Scientist: How does a minibinder grip a site where carboxylates, which need water or polar partners, lie among oily methionines and aromatic rings? The target is aminopyrimidine aminohydrolase.

Target sequence: MKFSERLYQELQPIWRKNHAHPFVQGIGDGTLEKEKFRFFMVQDYLYLIDYAKLFALGAVKATDVETMGRFASLLNSTLNEEMSLHREYAKKFDVTEEEFAKATPSPTTLAYTHYMLHVGQNGTLADLVAAILPCMWSYWEIGKELNEIPGANENEFYGEWIQMYSSKEFGQLAIWCIDLLDQLTTELPEKDLKRLEEIFLNTTRFEYMFWDMSYNLAMWPTDE

Starting binder, our first reference: GPYLFAGDPALDREAFAMLKEMRDAGSSDEEMERAAERFIEENPGVSELYVRIFNRIFKRNGR

Here is the predicted structure of the unmutated complex.
């Protein structure tokens, strides 16, 4: 059994919680309040800056030119295209350039990104890939599920989000990362597989917390 | 979550830049629609879905 298949089977309970979260379901049925999605967009922008650094670390840790080149391409696309499109999409939710410039991470955003950076900096390429993969894979699975809801992909506010993450194009990125993890784990002993599973589980947990943070507009409790 | 260009990166990037420049220059919705569809027709390796999404997002924000 491929390691990715093992992960998919073993993590079903938490994946179901992610898919069932009111934030995610509210995107699908169009009932999510715009205020919550705009909060999410601001925090996700900060997340993407650090996620791009993980692609830089991936390029450093890659042992072949093709893998190095793919991470370099992802870093470049994230910095030069994705973040620009994110800002443009956020304008429909009234997020301003000033708000993005002044944004600071929530405790959840900080913990999630710093966990991934710690793992990516101090671990193997397999550790890094295990850390970054849940975000790609979970978004693709969520996108595909929500796209099946009648009218969801035509929603004025959330339709493009659903279309992007359910797309074959995004799926090819997730598949590339899944295949890379399977290649890196082919001959690893069970002890190493357990470590990688824990990393994958933890970033999946942070993904749930990211939905929950956004649904509750949760910053620092001490700022109240 | 990640919102990444995953098709042919060079073609997707070129389409993105073209549509953004047209919006910034004040091109009409009709001009941008024709440009997006022509790009798709002339560049079969590009993500048609992403080009159309880019176009919708840029047209909406150019108004």
């Amino acid at each position: 059994m491929k390691f990715s298949e093992r992960l998919y089977q073993e993590l079903q309970p938490i994946w179901r919680k992610n898919h069932a979260h009111p934030f995610v379901q509210g995107i699908g049925d169009g009932t999510l309040e715009k205020e919550k999605f705009r909060f999410f967009m601001v925090q996700d922008y900060l997340y993407l800056i650090d996620y791009a650094k993980l692609f830089a670390l991936g390029a450093v840790k890659a042992t072949d030119v093709e893998t190095m080149g793919r991470f370099a391409s992802l870093l470049n696309s994230t910095l030069n295209e994705e973040m620009s499109l994110h800002r443009e999409y956020a304008k429909k939710f009234d997020v301003t350039e000033e708000e993005f410039a002044k944004a600071t991470p929530s405790p959840t955003t900080l913990a999630y990104t710093h966990y991934m950076l710690h793992v990516g900096q101090n671990g193997t390429l397999a550790d890094l890939v295990a850390a970054i993969l849940p975000c790609m894979w979970s978004y693709w699975e969520i996108g595909k599920e929500l796209n099946e809801i009648p009218g969801a992909n035509e929603n004025e506010f959330y339709g493009e989000w659903i279309q992007m993450y359910s797309s074959k194009e995004f799926g090819q990125l997730a598949i590339w990362c899944i295949d890379l993890l399977d290649q890196l784990t082919t001959e690893l002993p069970e002890k190493d597989l357990k470590r990688l599973e824990e990393i994958f589980l933890n970033t999946t947990r942070f993904e749930y917390m990211f939905w929950d943070m956004s649904y509750n507009l949760a910053m620092w409790p001490t700022d109240e | 979550g990640p919102y990444l260009f995953a098709g042919d990166p060079a073609l997707d990037r070129e389409a993105f830049a073209m549509l953004k420049e047209m919006r910034d220059a004040g091109s009409s919705d009709e001009e941008m629609e024709r440009a997006a569809e022509r790009f798709i027709e002339e560049n079969p390796g590009v993500s048609e879905l992403y080009v159309r999404i880019f176009n919708r997002i840029f047209k909406r924000n150019g108004r």

Colleague: This binder offers an N-terminal loop and helices 1 and 3. All structures and outcomes here are computed predictions, not measurements.

Scientist: Does binding rise after the loop substitution Pro2Met?

Colleague: No, predicted binding stays about flat, so the reference stands. Methionine keeps proline's contacts with target Tyr51 and Tyr165, but trades Cys135, Met136, Tyr139 and Phe170 for Leu48 and Glu82, apparently an even exchange.

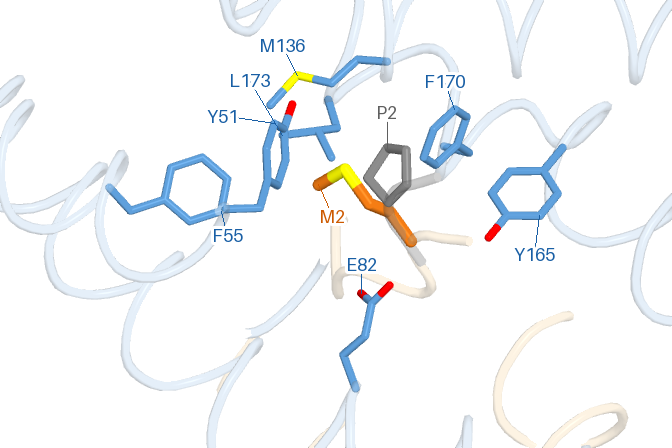
Pro2Met near target Tyr51 and Glu82, with the old side chain gray, the new orange and target residues blue. The close-ups each come from a single predicted structure, whose polar contacts are dashed; the discussion ignores those that don't recur across predictions.

Scientist: What's the verdict on Arg13Pro, Leu49Pro and Asn61Thr?

Colleague: Unfavourable, with far weaker predicted binding and no reliable pose. In the reference, Arg13 pairs with target Glu81, Leu49 meets Gln163, and Asn61 hydrogen-bonds to Glu88. Prolines may also distort helices 1 and 3.

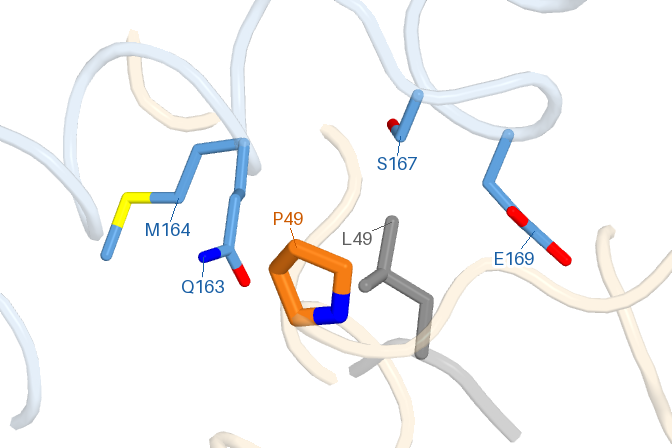
Leu49Pro near target Gln163 and Ser167.

Scientist: What is the expected outcome of Pro2Ile, Ala6Asn and Ile57His?

Colleague: Probably greatly diminished binding, with uncertain placement. Besides replacing proline, this candidate puts polar groups where Ala6 meets target Glu169 and Ile57 meets Leu85 and Tyr89, possibly spoiling that packing.

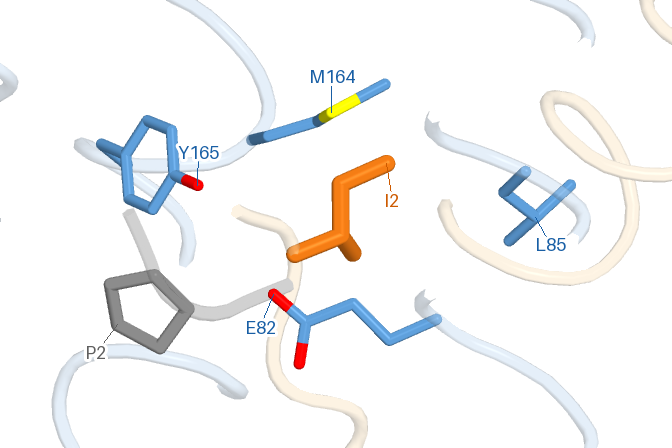
Pro2Ile near target Glu82 and Tyr165, with the old binder overlaid on the new pose.

Scientist: Does binding rise after Arg23His, Ile53Glu and Phe54Met?

Colleague: No, it is predicted to fall steeply, leaving no dependable pose. Arg23 normally pairs with target Glu88, and Phe54 covers Leu85. Glutamate replacing Ile53 could also repel target Glu160.

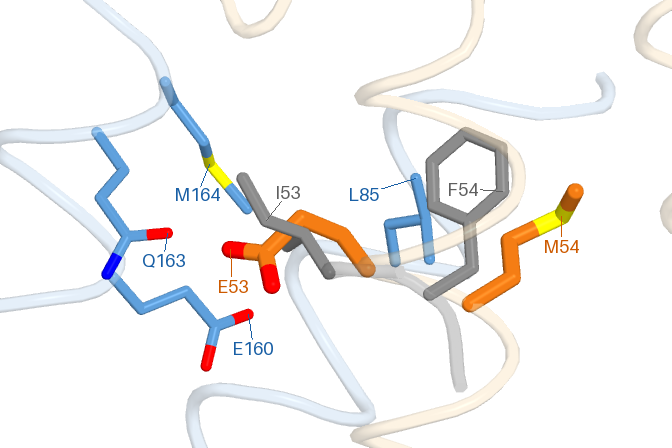
Ile53Glu and Phe54Met near target Leu85, Glu160 and Met164.

Scientist: What's the verdict on Gly1Asn, Ile53His and Arg60Ser?

Colleague: Strongly unfavourable in the prediction, with the new contacts unclear. The reference's Gly1 backbone bonds to target Asp44 and Tyr139, Ile53 rests against Met164, and Arg60 pairs with Glu160. Any of these might suffer.

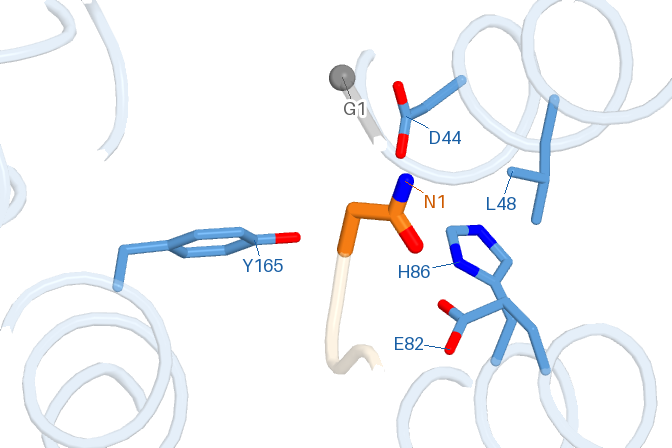
Gly1Asn near target Asp44 and His86, with the old binder overlaid on the new pose.

Scientist: What should we expect from Phe5Arg?

Colleague: Probably much weaker binding. This loop phenylalanine lies against target Glu81, yet arginine yields no trustworthy pose. A nearby acid apparently does not ensure that a positive charge fits.

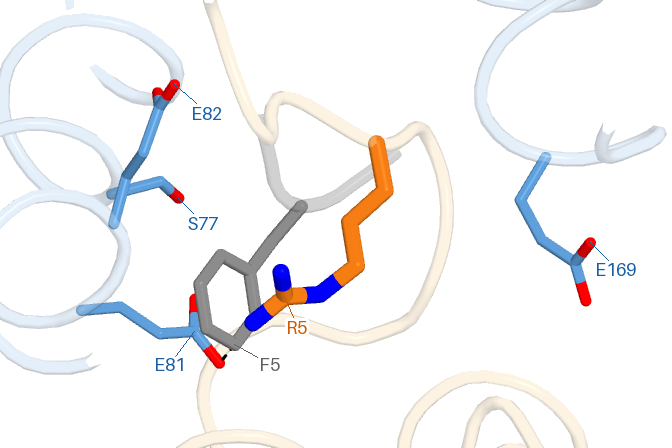
Phe5Arg near target Glu81 and Glu82.

Scientist: Does binding rise with Phe5Tyr, Arg13Ser and Ile57Val?

Colleague: No, predicted binding falls. The pose is uncertain, but serine cannot reproduce Arg13's salt bridge to target Glu81, valine offers Leu85 less surface, and tyrosine adds a hydroxyl to accommodate.

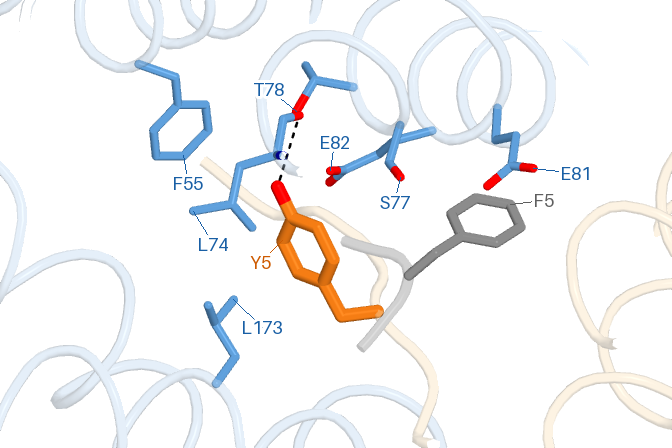
Phe5Tyr near target Leu74, Glu81 and Leu173.

Scientist: And the verdict on Tyr3Lys, Arg13Ala and Arg56Ala?

Colleague: Unfavourable, with much weaker modelled binding and no settled placement. The candidate removes a ring that contacts target Leu85, Met164 and Tyr165, plus the charges paired with Glu81 and Glu160. Their separate costs are unknown.

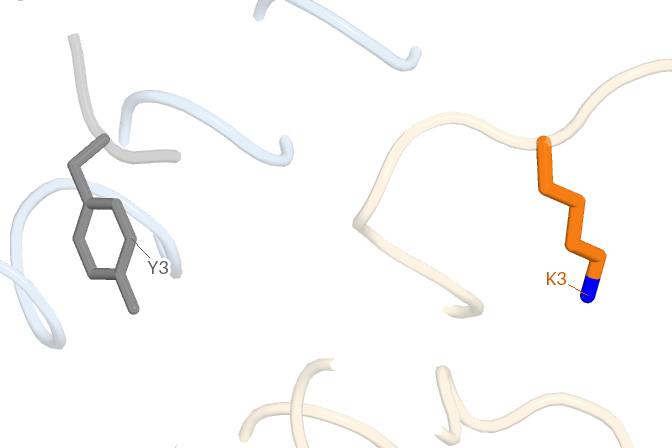
Tyr3Lys with the old binder overlaid on the new pose and no target residue near enough to draw.

Scientist: What is the expected outcome of Ile57Tyr?

Colleague: Probably sharply diminished binding. On helix 3, isoleucine nestles against target Leu85, Glu88 and Tyr89. Tyrosine may be too bulky there, though no reliable pose confirms it.

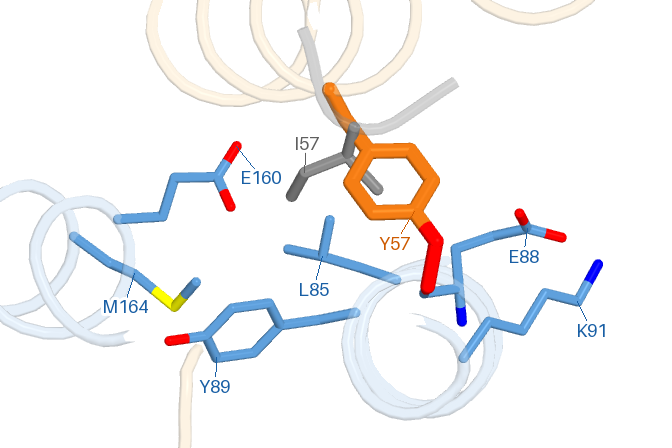
Ile57Tyr near target Leu85, Glu88 and Tyr89.

Scientist: Does binding rise after Phe5Met?

Colleague: No, it stays roughly level in the prediction, and the start remains our reference. The side chain leaves target Glu81 for Leu74 and Leu173, suggesting that a flexible hydrophobic residue can find alternative packing.

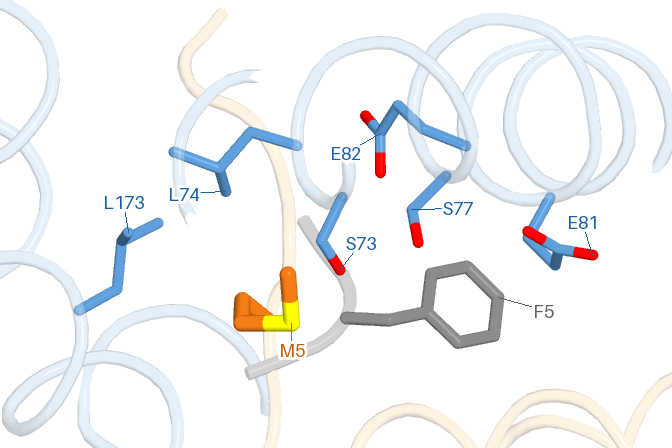
Phe5Met near target Leu74, Glu81 and Leu173.

Scientist: What's the verdict on Tyr3Pro, Phe5Asn and Asn61Arg?

Colleague: Unfavourable, with weaker predicted binding and unresolved contacts. Two loop rings disappear, and proline may disturb Tyr3's backbone bonding to target Glu82 and Tyr165. Arginine may not reproduce Asn61's bonds to target Glu88.

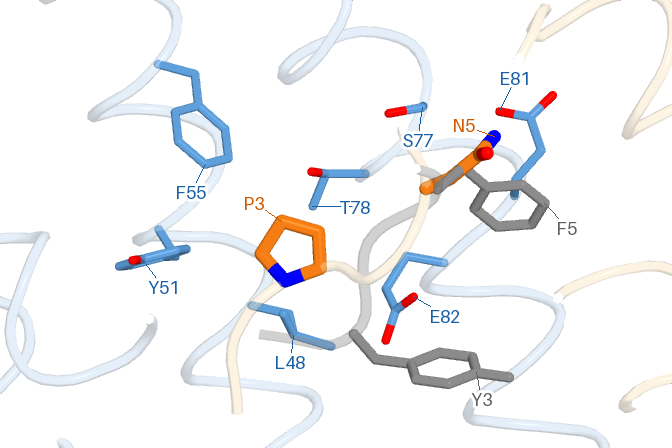
Tyr3Pro and Phe5Asn near target Glu81 and Glu82.

Scientist: What should we expect from Arg23His, Glu48Asp and Ile53Val?

Colleague: Probably diminished binding. All three shorten side chains, which originally pair with target Glu88, graze Glu169 and cover Met164, respectively. Lost reach is plausible, but the pose is doubtful.

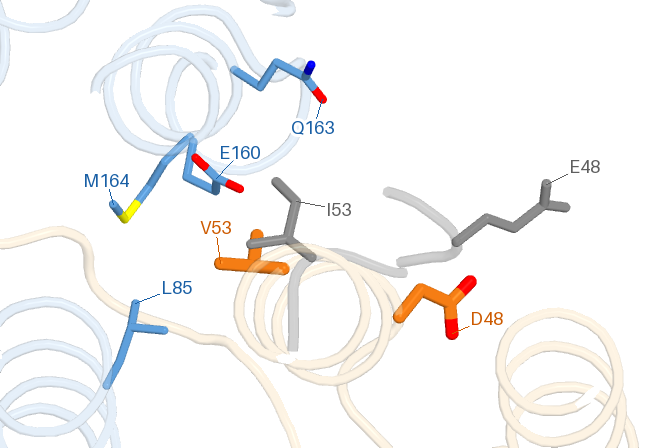
Ile53Val and Glu48Asp with target Glu160 and Met164.

Scientist: Does binding rise after Gly1Val, Asp12Lys and Arg60Trp?

Colleague: Yes, predicted binding rises greatly, making this the reference. Valine packs against target Cys135, Met136 and Phe170. On helix 1, Lys12 pairs with target Glu81, where aspartate has no steady contact. On helix 3, Trp60 gives up arginine's bridge to target Glu160 but removes a like charge beside Lys92, packs against Phe157 and hydrogen-bonds to Glu156. The pose also shifts, and no substitution can take sole credit.

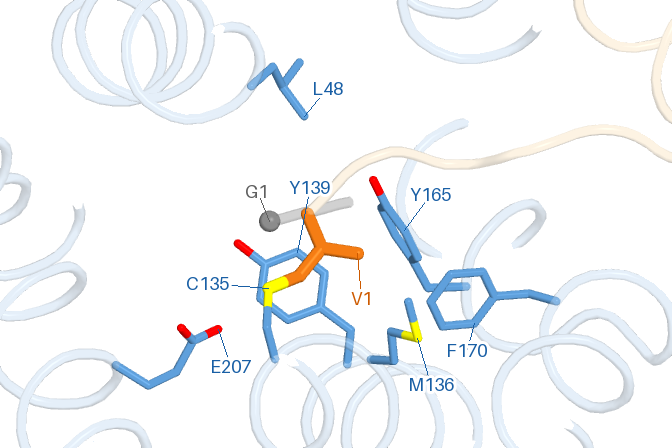
Gly1Val near target Cys135, Met136 and Phe170.

Scientist: What's the verdict on Ala6Gly, Leu49Arg and Arg56Lys?

Colleague: Unfavourable, with far weaker computed binding. Glycine loses alanine's packing and backbone bond to target Glu169, and lysine loses the salt bridge to Glu160. Arg49 meets target Ser167 more closely than leucine does, apparently without compensating.

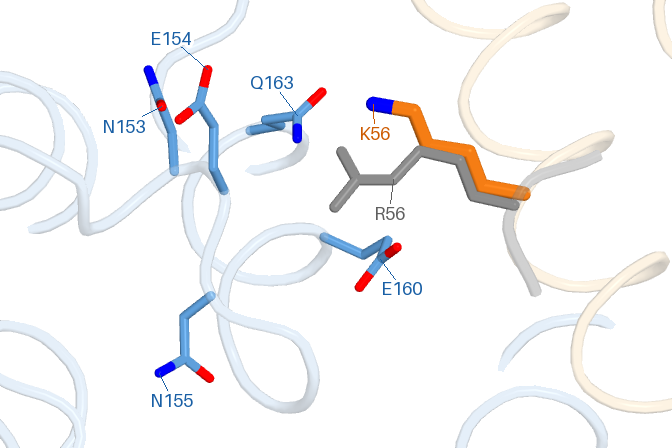
Arg56Lys near target Glu160 and Gln163.

Scientist: What is the expected outcome of Tyr3Gln, Phe5Ala and Phe54Trp?

Colleague: Probably greatly diminished binding. In this reference, both loop rings contact target Met164. Their replacements bond elsewhere, Gln3 to target Thr78 and Ala5 to Ser77, while Trp54 adds contact with Ser84. Lost aromatic packing may outweigh these gains.

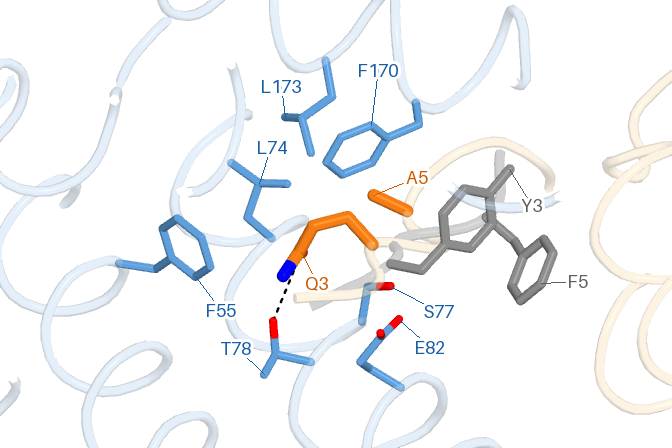
Tyr3Gln and Phe5Ala near target Ser77, Thr78 and Phe170.

Scientist: Does binding rise after Leu4Tyr?

Colleague: Yes, it is predicted to rise, and this becomes the reference. Tyrosine retains target Leu74 and Leu173 while exchanging Phe55, Ser77 and Thr78 for Glu169 and Phe170. Binder Tyr3 gains a hydrogen bond to target His86 and loses those to Glu82 and Ser167, so the larger ring may help by reseating the loop.

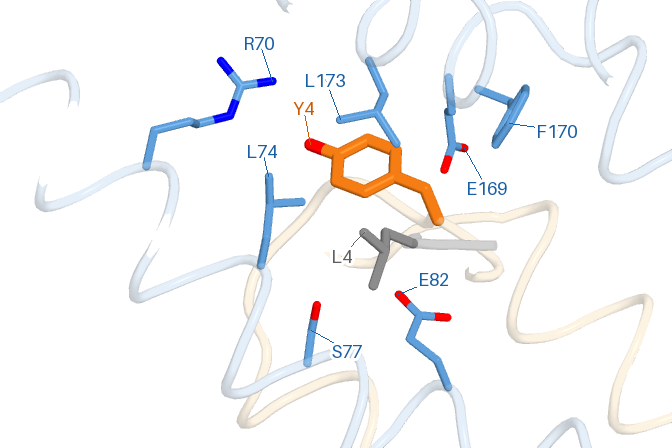
Leu4Tyr near target Leu74, Phe170 and Leu173.

Scientist: And the verdict on Phe5Leu?

Colleague: Unfavourable, with much weaker predicted binding. Phenylalanine now contacts target Leu85 and Met164, with its backbone bonded to Glu82, whereas leucine only packs against Ser77. Binder Ala6 also loses its bond to target Glu169. Hydrophobicity alone seems insufficient in this arrangement.

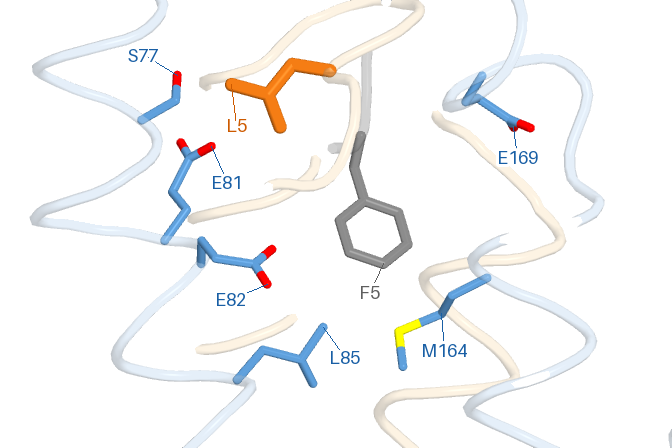
Phe5Leu near target Ser77, Leu85 and Met164.

Scientist: What should we expect from Val1Gly, Glu33Asp and Phe54Ala?

Colleague: Probably improved binding, so all three are kept. Glycine sheds valine's packing but adds backbone bonds to target Asp44 and Tyr139, while binder Pro2 picks up Cys135 and Met136. Position 33, on helix 2, has no steady contact either way. Ala54 only grazes target Leu85, where phenylalanine packs broadly. A better-seated loop tip could explain the gain, but no substitution is isolated.

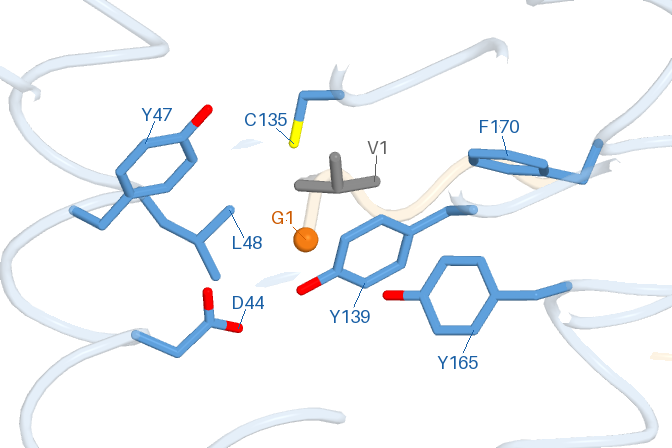
Val1Gly near target Asp44, Tyr139 and Tyr165.

Scientist: Which candidate is best overall?

Colleague: That last one, predicted to bind far better than the start. It carries Leu4Tyr, Asp12Lys, Glu33Asp, Phe54Ala and Arg60Trp.

Final sequence: GPYYFAGDPALKREAFAMLKEMRDAGSSDEEMDRAAERFIEENPGVSELYVRIANRIFKWNGR

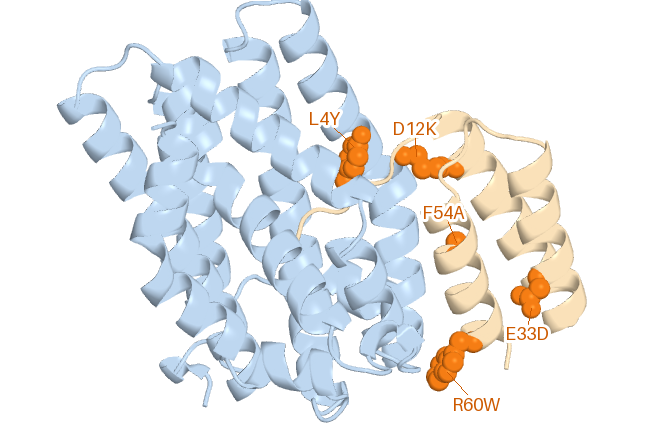
The final complex, with the target pale blue, the binder pale orange and side chains differing from the start as orange spheres.

Scientist: So what does this target want?

Colleague: The predictions favour a loop combining backbone hydrogen bonds with hydrophobic packing. Binder Gly1 bonds to target Asp44, Tyr139 and Tyr165, and Pro2 meets Cys135 and Met136. Aromatic rings follow, with Tyr3 and Phe5 against target Leu85 and Met164, and Tyr4 against Leu74 and Phe170.

On the helices, they favour positive Lys12, Arg13, Arg23 and Arg56 facing target Glu81, Glu88 and Glu160, isoleucines at 53 and 57, Trp60 beside target Lys92 and Phe157, and Asn61 bonding to Glu88, though most of that evidence comes from combined substitutions. Position 54 needs no large ring. They argue against arginine or leucine at 5, tyrosine at 57 and, less certainly, helical prolines or an acid facing target Glu160.